# A Nanobody Against the Pilin PilA, Mutant by Mutant

## The starting design and how it sits

The target is the Tfp pilus assembly protein, major pilin PilA, from Flavobacteriaceae; the sequence may be one domain of it. Pilins of this kind are the building blocks of type IV pili, thin filaments on bacterial surfaces.

Target sequence: MKNPVTLLLFLAVFSFSSCIKSKGKNGNKEPKMEDFHTVTVNEEYQISLPKFMKGTTGLNEEASLQYQNLFKEAYTIIIDEPKQDFVDVYKELDQYNEGITLLQNYRKIQLQAFTSTIQVSHQSEVKPMTIHGLDAESVEIDGHVEGIDEEISYFLTFVEGTENIYMIMAWTLKSKKEEHQKTFETIAQSFELLDQAAAAKV

The binder is a nanobody (VHH) of 116 residues, numbered sequentially along the chain rather than by an antibody scheme.

Starting design: QVQLVESGGGLVQPRGSLRLSCAASGFDLALYGTSWYRQAPGKEREMVSTIRAISGRTNYSDSVKGRFTISRDNAKNTVYLHMNSLKPEDTAVYYCNAQFLFYSPWGQGTQVTVSS

Backbone model:
């Protein structure tokens, strides 16, 4: 036969059951590579993407890679072109500058074309860099797109491969720029040609 | 100002030919994938043909393979659809489209009518 005191101890135990919070700090963390997974594209290149991003086909049909998270407003695509095709087309148009590199031509032409389709409010300096031994340039753009009330922040990285030139494009709402900036930088800096693609020239 | 203007539609007999044009202004067609779509009365808009940015690699729906040819003239900033061996089922409004990231500009369309 149970005592009334035993019944009160049961109620006290139930009343004091609380959730243990296991949340880490999200706002101040560097991205952890354990939160990323590596995607290989066409046996040509690999790139690391956050596990919270999912593959999609709805962003750009010509992209060789398209990933997103709609809740976080985080998007990324990779556009790739044969270097020789790019050079041939823009020489035919009399718009290829022989005085600068292929990477610089591609960045200038793509950036000019892209910024003509939006209302730019801010453009960073172009930052030269090296990504896994490849020449690259990055630039950040903030702007308005018709039909979207908030400004968009774009992160563009242009990478010169052996046979192809790549544009890695990531974007989010400007209000989420600081939240995603290190993640987008990590995505771009993870770009790597696979050994077969790097060794396949001539 | 981004603009696409289709032209070259009209009335044609079965087994006839037409060339549609899609002229772009305000941007380089060479930097964007371009597609022809068509919409027949009471039907959904369907892809007809595509041409890839820069490389110019082409693709066709099964219904038009071997009869239609897409091409791009970068110097004229124009995409063409050469339509041969036309059939009554090719009757539709034909649209061109360029694939920007957030905005895909469309033309107003051009009517193709193949008499029965």
């Amino acid at each position: 036969m149970k005592n009334p005191v035993t019944l009160l101890l049961f109620l006290a135990v139930f009343s004091f059951s609380s959730c243990i919070k296991s949340k880490g700090k999200n706002g101040n963390k560097e991205p952890k590579m354990e939160d990323f997974h590596t995607v290989t594209v066409n046996e040509e290149y690999q790139i690391s993407l956050p596990k919270f991003m999912k593959g999609t086909t709805g962003l750009n049909e010509e992209a060789s890679l398209q990933y997103q998270n709609l809740f976080k407003e985080a998007y990324t695509i990779i556009i790739d072109e044969p270097k020789q095709d790019f050079v041939d087309v823009y020489k035919e148009l009399d718009q290829y500058n022989e005085g600068i590199t292929l990477l610089q031509n591609y960045r200038k032409i793509q950036l000019q074309a892209f910024t003509s389709t939006i209302q730019v409010s801010h453009q960073s300096e172009v930052k030269p860099m090296t990504i896994h031994g490849l020449d690259a340039e990055s630039v950040e753009i903030d702007g308005h797109v018709e039909g979207i009330d908030e400004e968009i922040s774009y992160f563009l990285t242009f990478v010169e491969g052996t046979e192809n030139i790549y544009m890695i494009m990531a974007w989010t709402l400007k209000s989420k720029k600081e939240e995603h900036q290190k993640t987008f930088e990590t995505i771009a800096q993870s770009f790597e040609l696979l050994d077969q693609a790097a060794a396949a020239k001539v | 100002q981004v603009q696409l203007v289709e032209s070259g539609g009209g009335l044609v007999q079965p087994r006839g030919s037409l060339r549609l044009s899609c002229a772009a202004s305000g941007f380089d067609l060479a930097l964007y994938g371009t597609s022809w779509y068509r919409q027949a009365p009471g039907k959904e808009r369907e892809m007809v043909s595509t041409i890839r940015a820069i490389s110019g690699r082409t693709n066709y729906s099964d219904s038009v393979k071997g009869r239609f040819t897409i091409s791009r003239d970068n110097a004229k900033n124009t995409v063409y659809l050469h339509m041969n061996s036309l059939k009554p089922e090719d009757t539709a409004v034909y649209y061109c489209n360029a694939q920007f990231l957030f905005y895909s500009p469309w033309g107003q369309g051009t009517q193709v009518t193949v008499s029965s």

Every structure here, and every change in binding, comes from a structure prediction model's own judgment of the interface; nothing is measured in the lab. Whether any of these designs really binds is unknown.

In the modelled complex, the binder's three CDR loops share the work. In CDR1, L31 packs against Y90, I109 and A113 on the target's helices, while the backbone of G33 hydrogen-bonds to E62 in an acidic loop. In CDR2, the side chain of R52 hydrogen-bonds to the backbone of E62 and D80, and I54 rests on E81, D85 and F86. CDR3 supplies the greasy center: F100 packs on T117, L101 on I77, F114 and M169, and F102 on V145, I152, Y154 and W171. At the edge, framework residue N74 packs on L93.

Each mutant below is built on the parent sequence, the best design so far, and replaces it only if the prediction improves.

## CDR2 and CDR3 at the acidic loop, CDR1 at the helices

The first mutant combines I to P at position 51 with F to N at position 100. I51, in CDR2, has only slight contact with the target's E62, while F100 packs on T117. Predicted affinity falls sharply, and the parent sequence stays as it is. The model no longer settles on a placement, so there are no new contacts to read. Asparagine is polar and lacks the aromatic ring of F100, which may contribute, but the pair doesn't show which mutation does the harm.

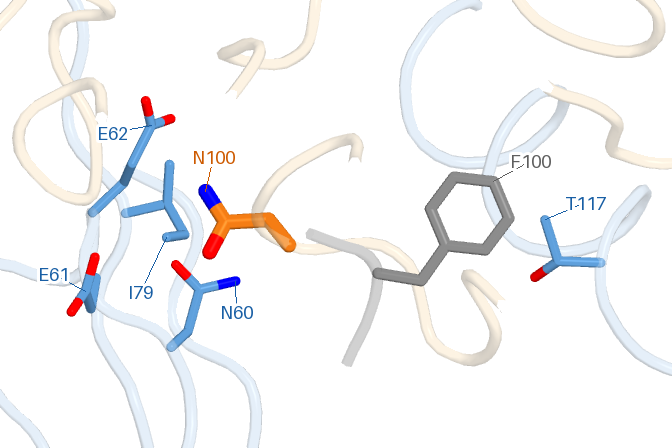
F to N at position 100, laid onto the earlier design's pose, with the old side chain gray, the new one orange and the target's N60, E61, E62, I79 and T117 blue. Each close-up shows one of several predicted models, with close polar atoms joined by dashes; the text follows the consensus of the predictions, so the two can differ.

The next mutant carries L to W at position 31 and Y to T at position 32, both in CDR1. L31 packs on Y90, I109 and A113; its neighbor Y32 lightly grazes E62, A113, F114 and T117. This pair is expected to reduce affinity by a large margin, and it is dropped. Again the model finds no placement it trusts. Tryptophan is much bulkier than leucine and threonine much smaller than tyrosine, so a poorer fit against the helices is plausible, though neither mutation can be blamed alone.

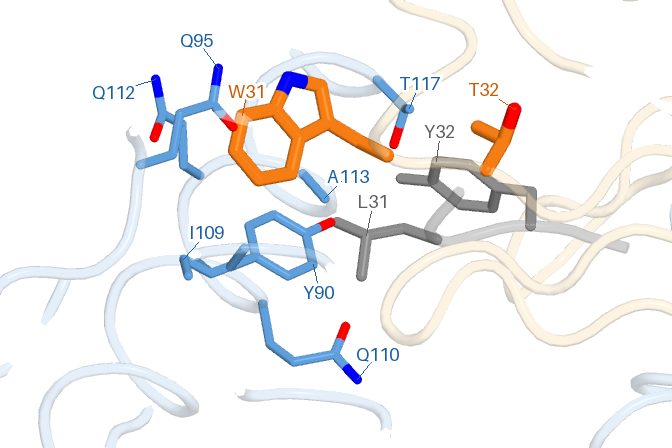
L to W at position 31 and Y to T at position 32, near the target's Y90, Q95, I109, Q110, Q112, A113 and T117.

## The start of CDR1

Here the mutation is G to V at position 26, where CDR1 begins. G26 has only a light touch on the target's S116. Predicted affinity rises, and V26 joins the parent sequence. The new side chain itself does little, brushing S116 and T117. Elsewhere, L31 now packs on Q110, Y37 hydrogen-bonds to E61 and R52 forms a salt bridge with E81, while L101 loses its packing on I77. The gain may come from these wider adjustments, but the contacts don't show how V26 would cause them.

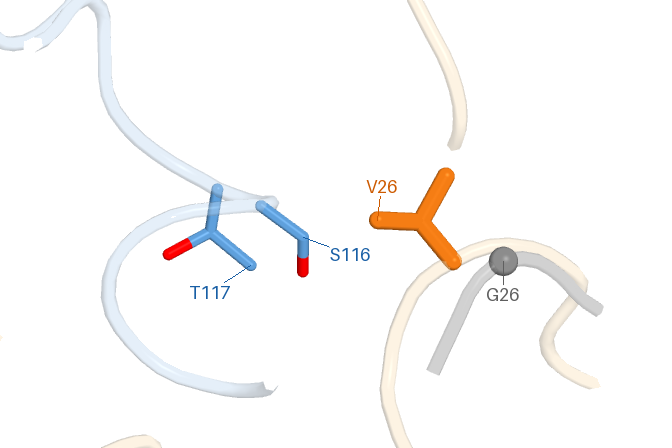
G to V at position 26, with the target's S116 and T117.

A little further along CDR1, the mutation is D to N at position 28. D28 hydrogen-bonds to Y90 on a target helix. The mutant is expected to reduce affinity, so D28 remains. Yet N28 makes the same hydrogen bond to Y90, and no other contact changes. Asparagine is close to aspartate in size but lacks its negative charge; the contacts don't explain why the prediction drops.

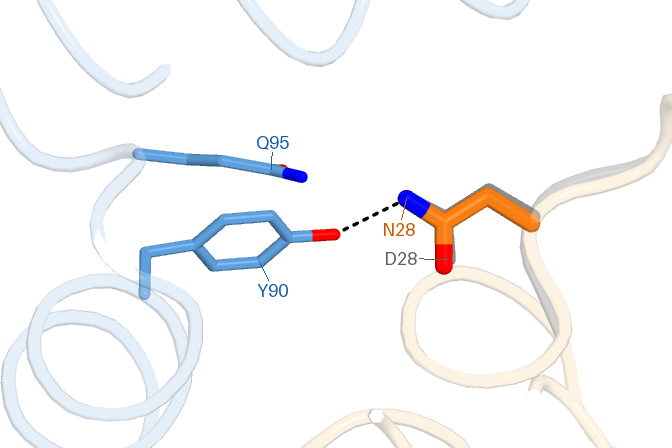
D to N at position 28, with the target's Y90 and Q95.

## CDR3 and CDR2, from the acidic loop to the hydrophobic center

Now Q becomes H at position 99, at the start of CDR3. The side chain of Q99 packs on E61 and hydrogen-bonds to its backbone. Predicted affinity is essentially unchanged, and the parent sequence keeps Q99. H99 does engage the loop more fully: it packs on E61 and E62, hydrogen-bonds to both, and its backbone hydrogen-bonds to N60. R52 also gains a salt bridge with E62 but loses its packing there, and G33 loses its backbone hydrogen bond to E62. These losses may offset the gains.

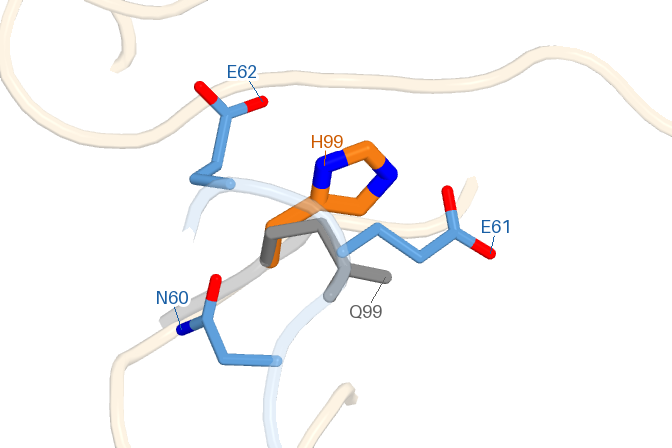
Q to H at position 99, with the target's N60, E61 and E62.

In CDR2, the mutation is S to D at position 55. S55 sits lightly beside two acidic target residues, E81 and D85. Predicted affinity drops steeply and the mutation is discarded. No trustworthy placement emerges. Aspartate brings a negative charge toward two others, so repulsion is a reasonable inference.

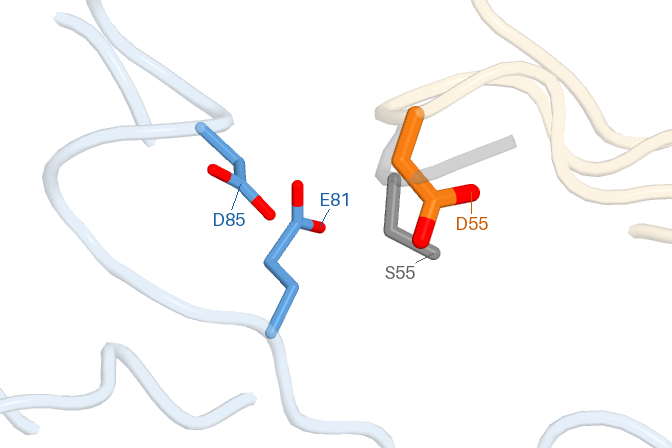
S to D at position 55, with the target's E81 and D85.

At position 102, in the middle of CDR3, F is changed to Y. F102 is buried among F114, I118, V145, Y154, M169 and W171. The mutant is expected to reduce affinity, and F102 stays. Y102 keeps all of that packing and even adds a hydrogen bond to T117. The likely cost is placing a polar hydroxyl in a largely hydrophobic pocket, which one extra bond doesn't repay.

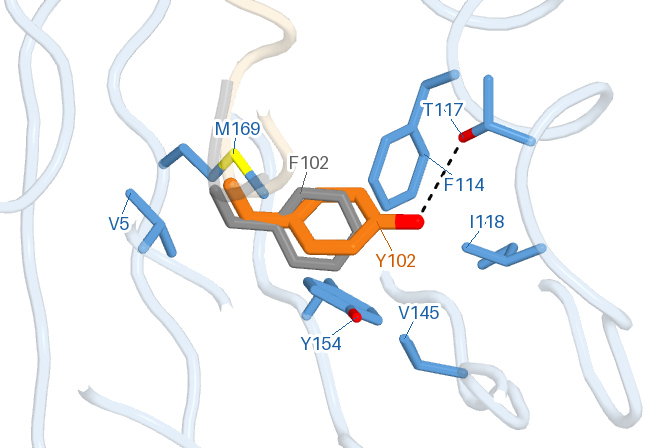
F to Y at position 102, with the target's V5, F114, T117, I118, V145, Y154 and M169.

The same exchange, F to Y, comes next at position 100. F100 packs on F114 and T117 along a target helix. Predicted affinity rises, and Y100 enters the parent sequence. Its side chain hydrogen-bonds to both the backbone and the side chain of Q110 while packing on Q110, A113 and F114. Y103 takes up packing on T117, and I54 reaches Y90, although L31 loses Y90 and G33 its backbone bond to E62. Tyrosine probably suits this spot because it keeps an aromatic ring and adds a polar group beside Q110.

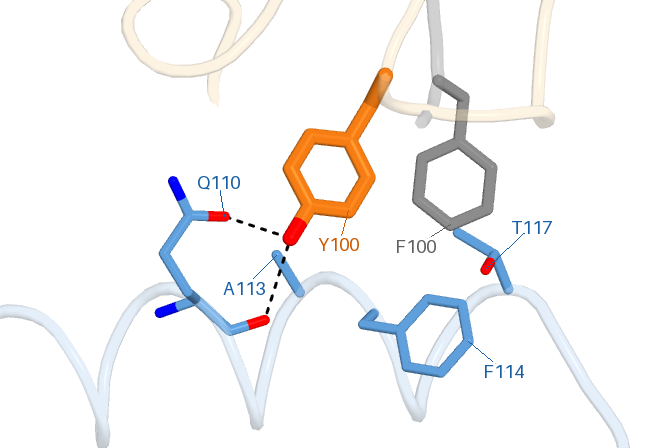
F to Y at position 100, with the target's Q110, A113, F114 and T117.

Back in CDR2, I is replaced by Y at position 54. I54 packs on E81, D85, F86 and Y90. The model expects a severe loss of affinity, so I54 is retained. On paper Y54 looks respectable: it still packs on E81, F86 and Y90, hydrogen-bonds to Q110, and gives up only D85. Its greater bulk may fit poorly, but the contacts alone don't account for so large a fall.

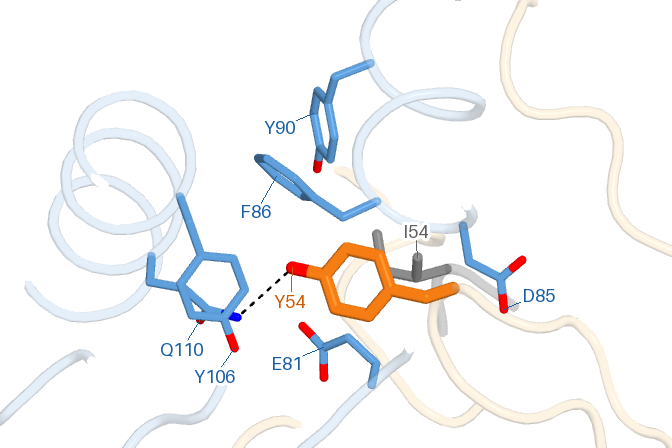
I to Y at position 54, with the target's E81, D85, F86, Y90, Y106 and Q110.

The mutation L to W at position 101 tests the hydrophobic center of CDR3. L101 packs on F114, M167 and M169, and its backbone hydrogen-bonds to N60. Predicted affinity falls, and the parent sequence is unchanged. W101 preserves those contacts and adds packing on Q110, but the whole binder shifts. Y100 loses both hydrogen bonds to Q110, and I54 loses Y90. The larger side chain probably needs more room than leucine's place provides.

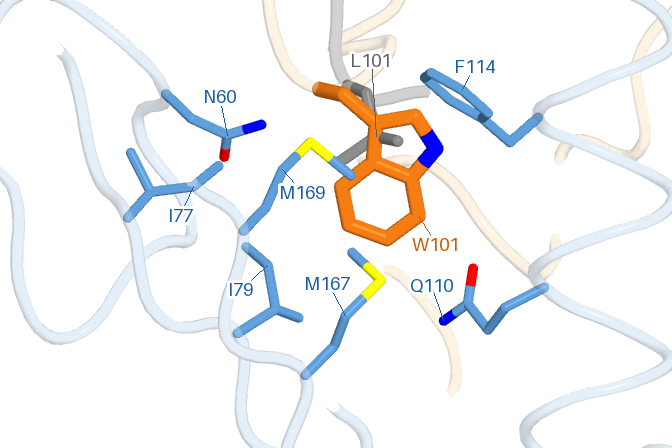
L to W at position 101, with the target's N60, I77, I79, Q110, F114, M167 and M169.

## CDR1, CDR2 and CDR3 around E61 and E62

This mutant pairs G to Y at position 33 with Q to H at position 99. In the current parent sequence, G33 grazes E62 and Q99 grazes N60 and E61. Predicted affinity rises, and both mutations are carried forward. Y33 now packs on E61 and E62, while H99 packs on and hydrogen-bonds to E61; L101 loses its backbone bond to N60. Two larger side chains covering the acidic loop offer a plausible reason. H99 alone made little difference in an earlier parent sequence, but Y33 isn't tested alone, so the credit stays shared.

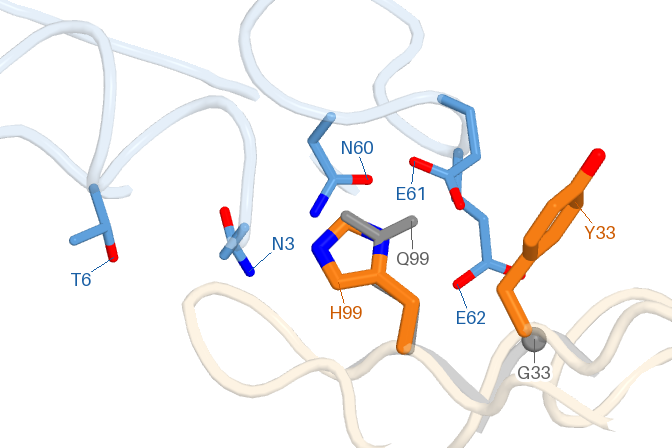
G to Y at position 33 and Q to H at position 99, with the target's N3, T6, N60, E61 and E62.

Next, R to K at position 52 is combined with H to Q at position 99. R52 packs on E62, hydrogen-bonds to the backbone of E62 and D80, and forms a salt bridge with E81; H99 packs on and hydrogen-bonds to E61. The pair is expected to reduce affinity, so R52 and H99 remain. K52 keeps only a salt bridge, now with E62, and Q99 merely grazes N60 and E61. Lysine preserves the positive charge but has fewer polar groups than arginine, a possible cause that the second mutation prevents isolating.

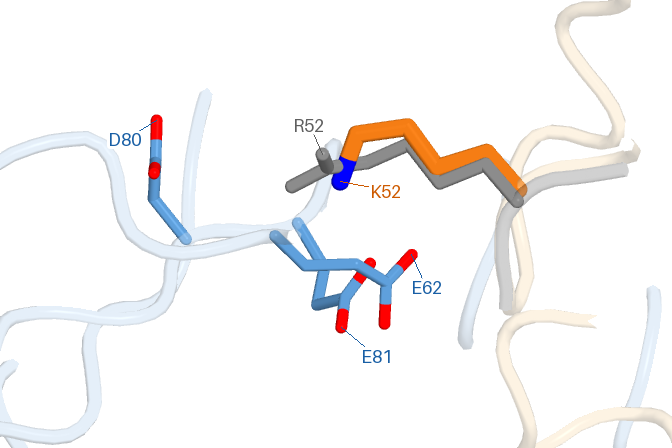
R to K at position 52, with the target's E62, D80 and E81.

## CDR1 edge, CDR2 turn and CDR3 tip

Position 28 returns, this time as D to T. In this parent sequence, D28 only skims Y90, L93 and Q95. Predicted affinity holds steady, and D28 is kept. T28 skims the same three residues, with no other contact altered. Since threonine also lacks the negative charge, losing that charge doesn't by itself explain the earlier fall with asparagine.

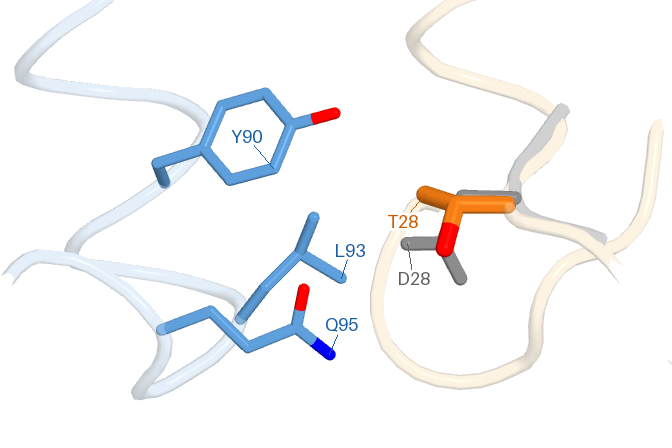
D to T at position 28, with the target's Y90, L93 and Q95.

Position 55 is also revisited, with S to I. S55 still lies lightly against E81 and D85. Predicted affinity plunges, and the serine stays. I55 gains packing on P82 and D85, but N74 loses a hydrogen bond to E92, and H99 loses both its hydrogen bond and its packing at E61. The bulkier side chain may disturb the surrounding fit; charge repulsion cannot be the reason here, as isoleucine is neutral.

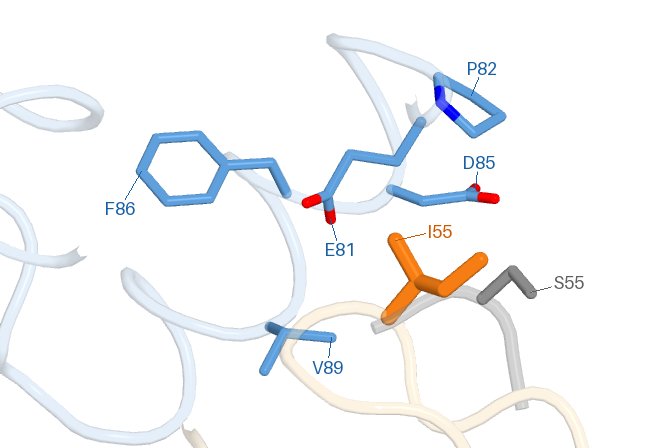
S to I at position 55, with the target's E81, P82, D85, F86 and V89.

Toward the end of CDR3, Y gives way to V at position 103. Y103 packs on T117. The model sees no meaningful change in affinity, and Y103 is retained. V103 also packs on T117, and H99 picks up packing on N60. Contact with T117 apparently doesn't require an aromatic ring.

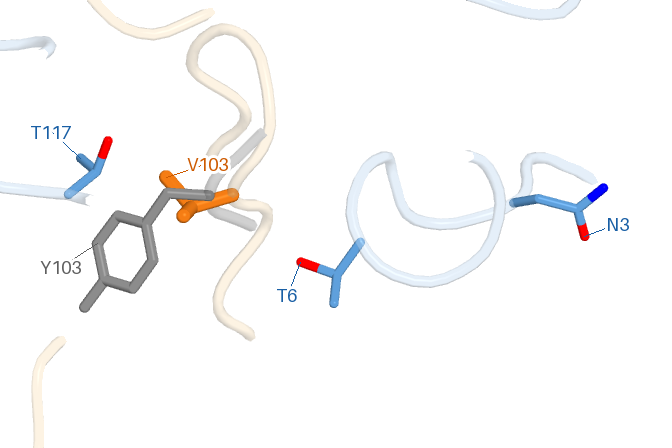
Y to V at position 103, with the target's N3, T6 and T117.

## The center of CDR3

Two neighbors change together: L to V at position 101 and F to Y at position 102. L101 packs on F114, M167 and M169; F102 on F114, Y154, M169 and W171. Predicted affinity falls heavily, and neither mutation is kept. V101 holds only M169. Y102 gains a hydrogen bond to W171 but loses M169. The smaller valine probably fills less of the pocket, and tyrosine was already unfavorable alone at position 102, though their shares cannot be divided.

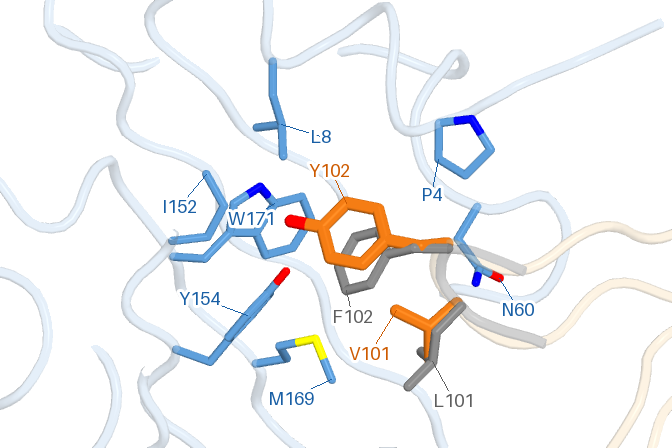
L to V at position 101 and F to Y at position 102, with the target's P4, L8, N60, I152, Y154, M169 and W171.

Another double mutant combines Y to F at position 100 with F to L at position 102. Y100 packs on A113 and F114, and its side chain hydrogen-bonds to Q110 and to the backbone of Q110 and F114. F102 fills the pocket just described. The change is expected to reduce affinity, and the parent sequence stands. F100 retains its packing but loses every hydrogen bond; L102 keeps M169 and W171, swapping F114 and Y154 for L9. Lost polar contacts and a lost aromatic ring are both plausible causes, still entangled.

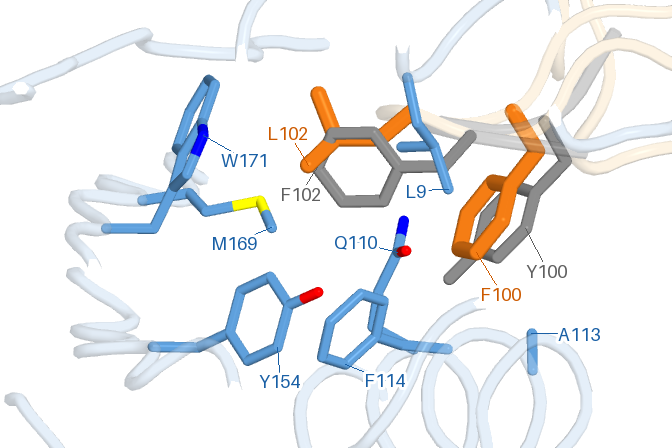
Y to F at position 100 and F to L at position 102, with the target's L9, Q110, A113, F114, Y154, M169 and W171.

The mutant that follows joins Y to W at position 100 with S to R at position 104. Y100 has the contacts just listed, while S104 only brushes N3. Predicted affinity falls a long way, and both mutations are rejected. W100 packs more widely, on Q110, A113, F114 and T117, but keeps only the side-chain hydrogen bond to Q110. R104 forms a salt bridge with E61, where H99 loses its packing. Tryptophan's extra size may disturb the fit, but the pair leaves the cause unresolved.

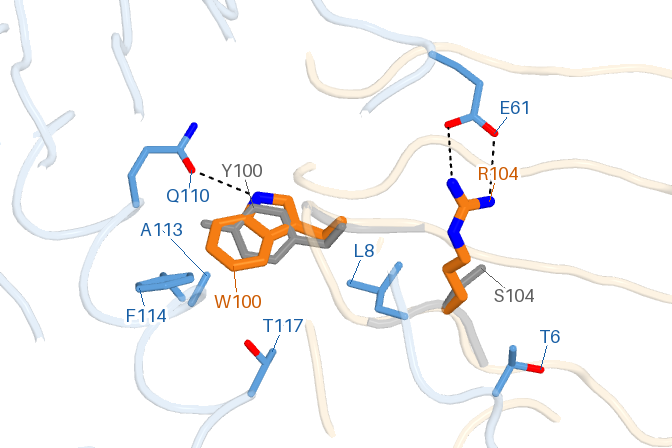
Y to W at position 100 and S to R at position 104, with the target's T6, L8, E61, Q110, A113, F114 and T117.

## The final complex

The best design overall is the parent sequence that now stands, with V26, Y33, H99 and Y100. Its predicted affinity is far higher than the starting design's, and the model places it with confidence.

Final design: QVQLVESGGGLVQPRGSLRLSCAASVFDLALYYTSWYRQAPGKEREMVSTIRAISGRTNYSDSVKGRFTISRDNAKNTVYLHMNSLKPEDTAVYYCNAHYLFYSPWGQGTQVTVSS

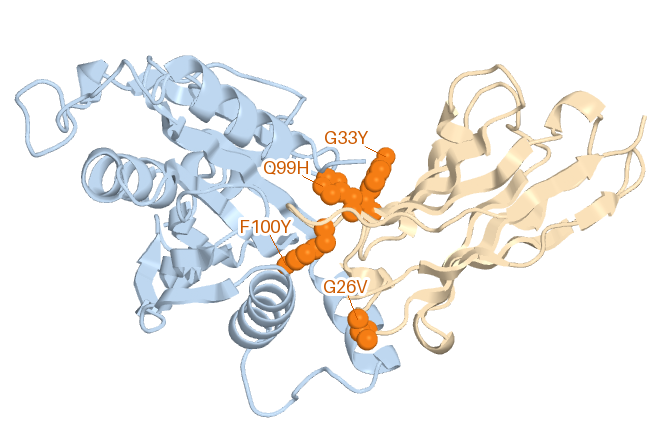
The whole final complex, target pale blue and binder pale orange, with the side chains that differ from the starting design shown as orange spheres.

## What this target wants from a binder

The predictions favor a hydrophobic center in CDR3, flanked by polar and charged contacts. Position 102 wants phenylalanine, deep among F114, Y154, M169 and W171: tyrosine alone lowers predicted affinity, and leucine does no better in a pair. Position 101 wants leucine, since tryptophan is unfavorable alone and valine accompanies a large loss. Position 100 favors tyrosine, which joins an aromatic ring to hydrogen bonds at Q110; phenylalanine is weaker there, while asparagine and tryptophan appear only in poorly predicted pairs.

Around the acidic loop, Y33 and H99 are favored together, though histidine alone proved neutral earlier. Arginine at position 52 suits the acidic surroundings of E62 and E81, and lysine looks weaker, with the doubt that it was tested alongside a change at position 99.

In CDR2, the predictions favor keeping isoleucine at position 54 and small, uncharged serine at position 55. Near E81 and D85, both an added negative charge and added bulk are best avoided. In CDR1, leucine at position 31 remains the safer choice against the helices, though tryptophan was tried only with a second mutation. Valine at position 26 helps for reasons the contacts leave open. Positions 28 and 103 are more forgiving, accepting threonine and valine respectively, although asparagine at 28 is disfavored.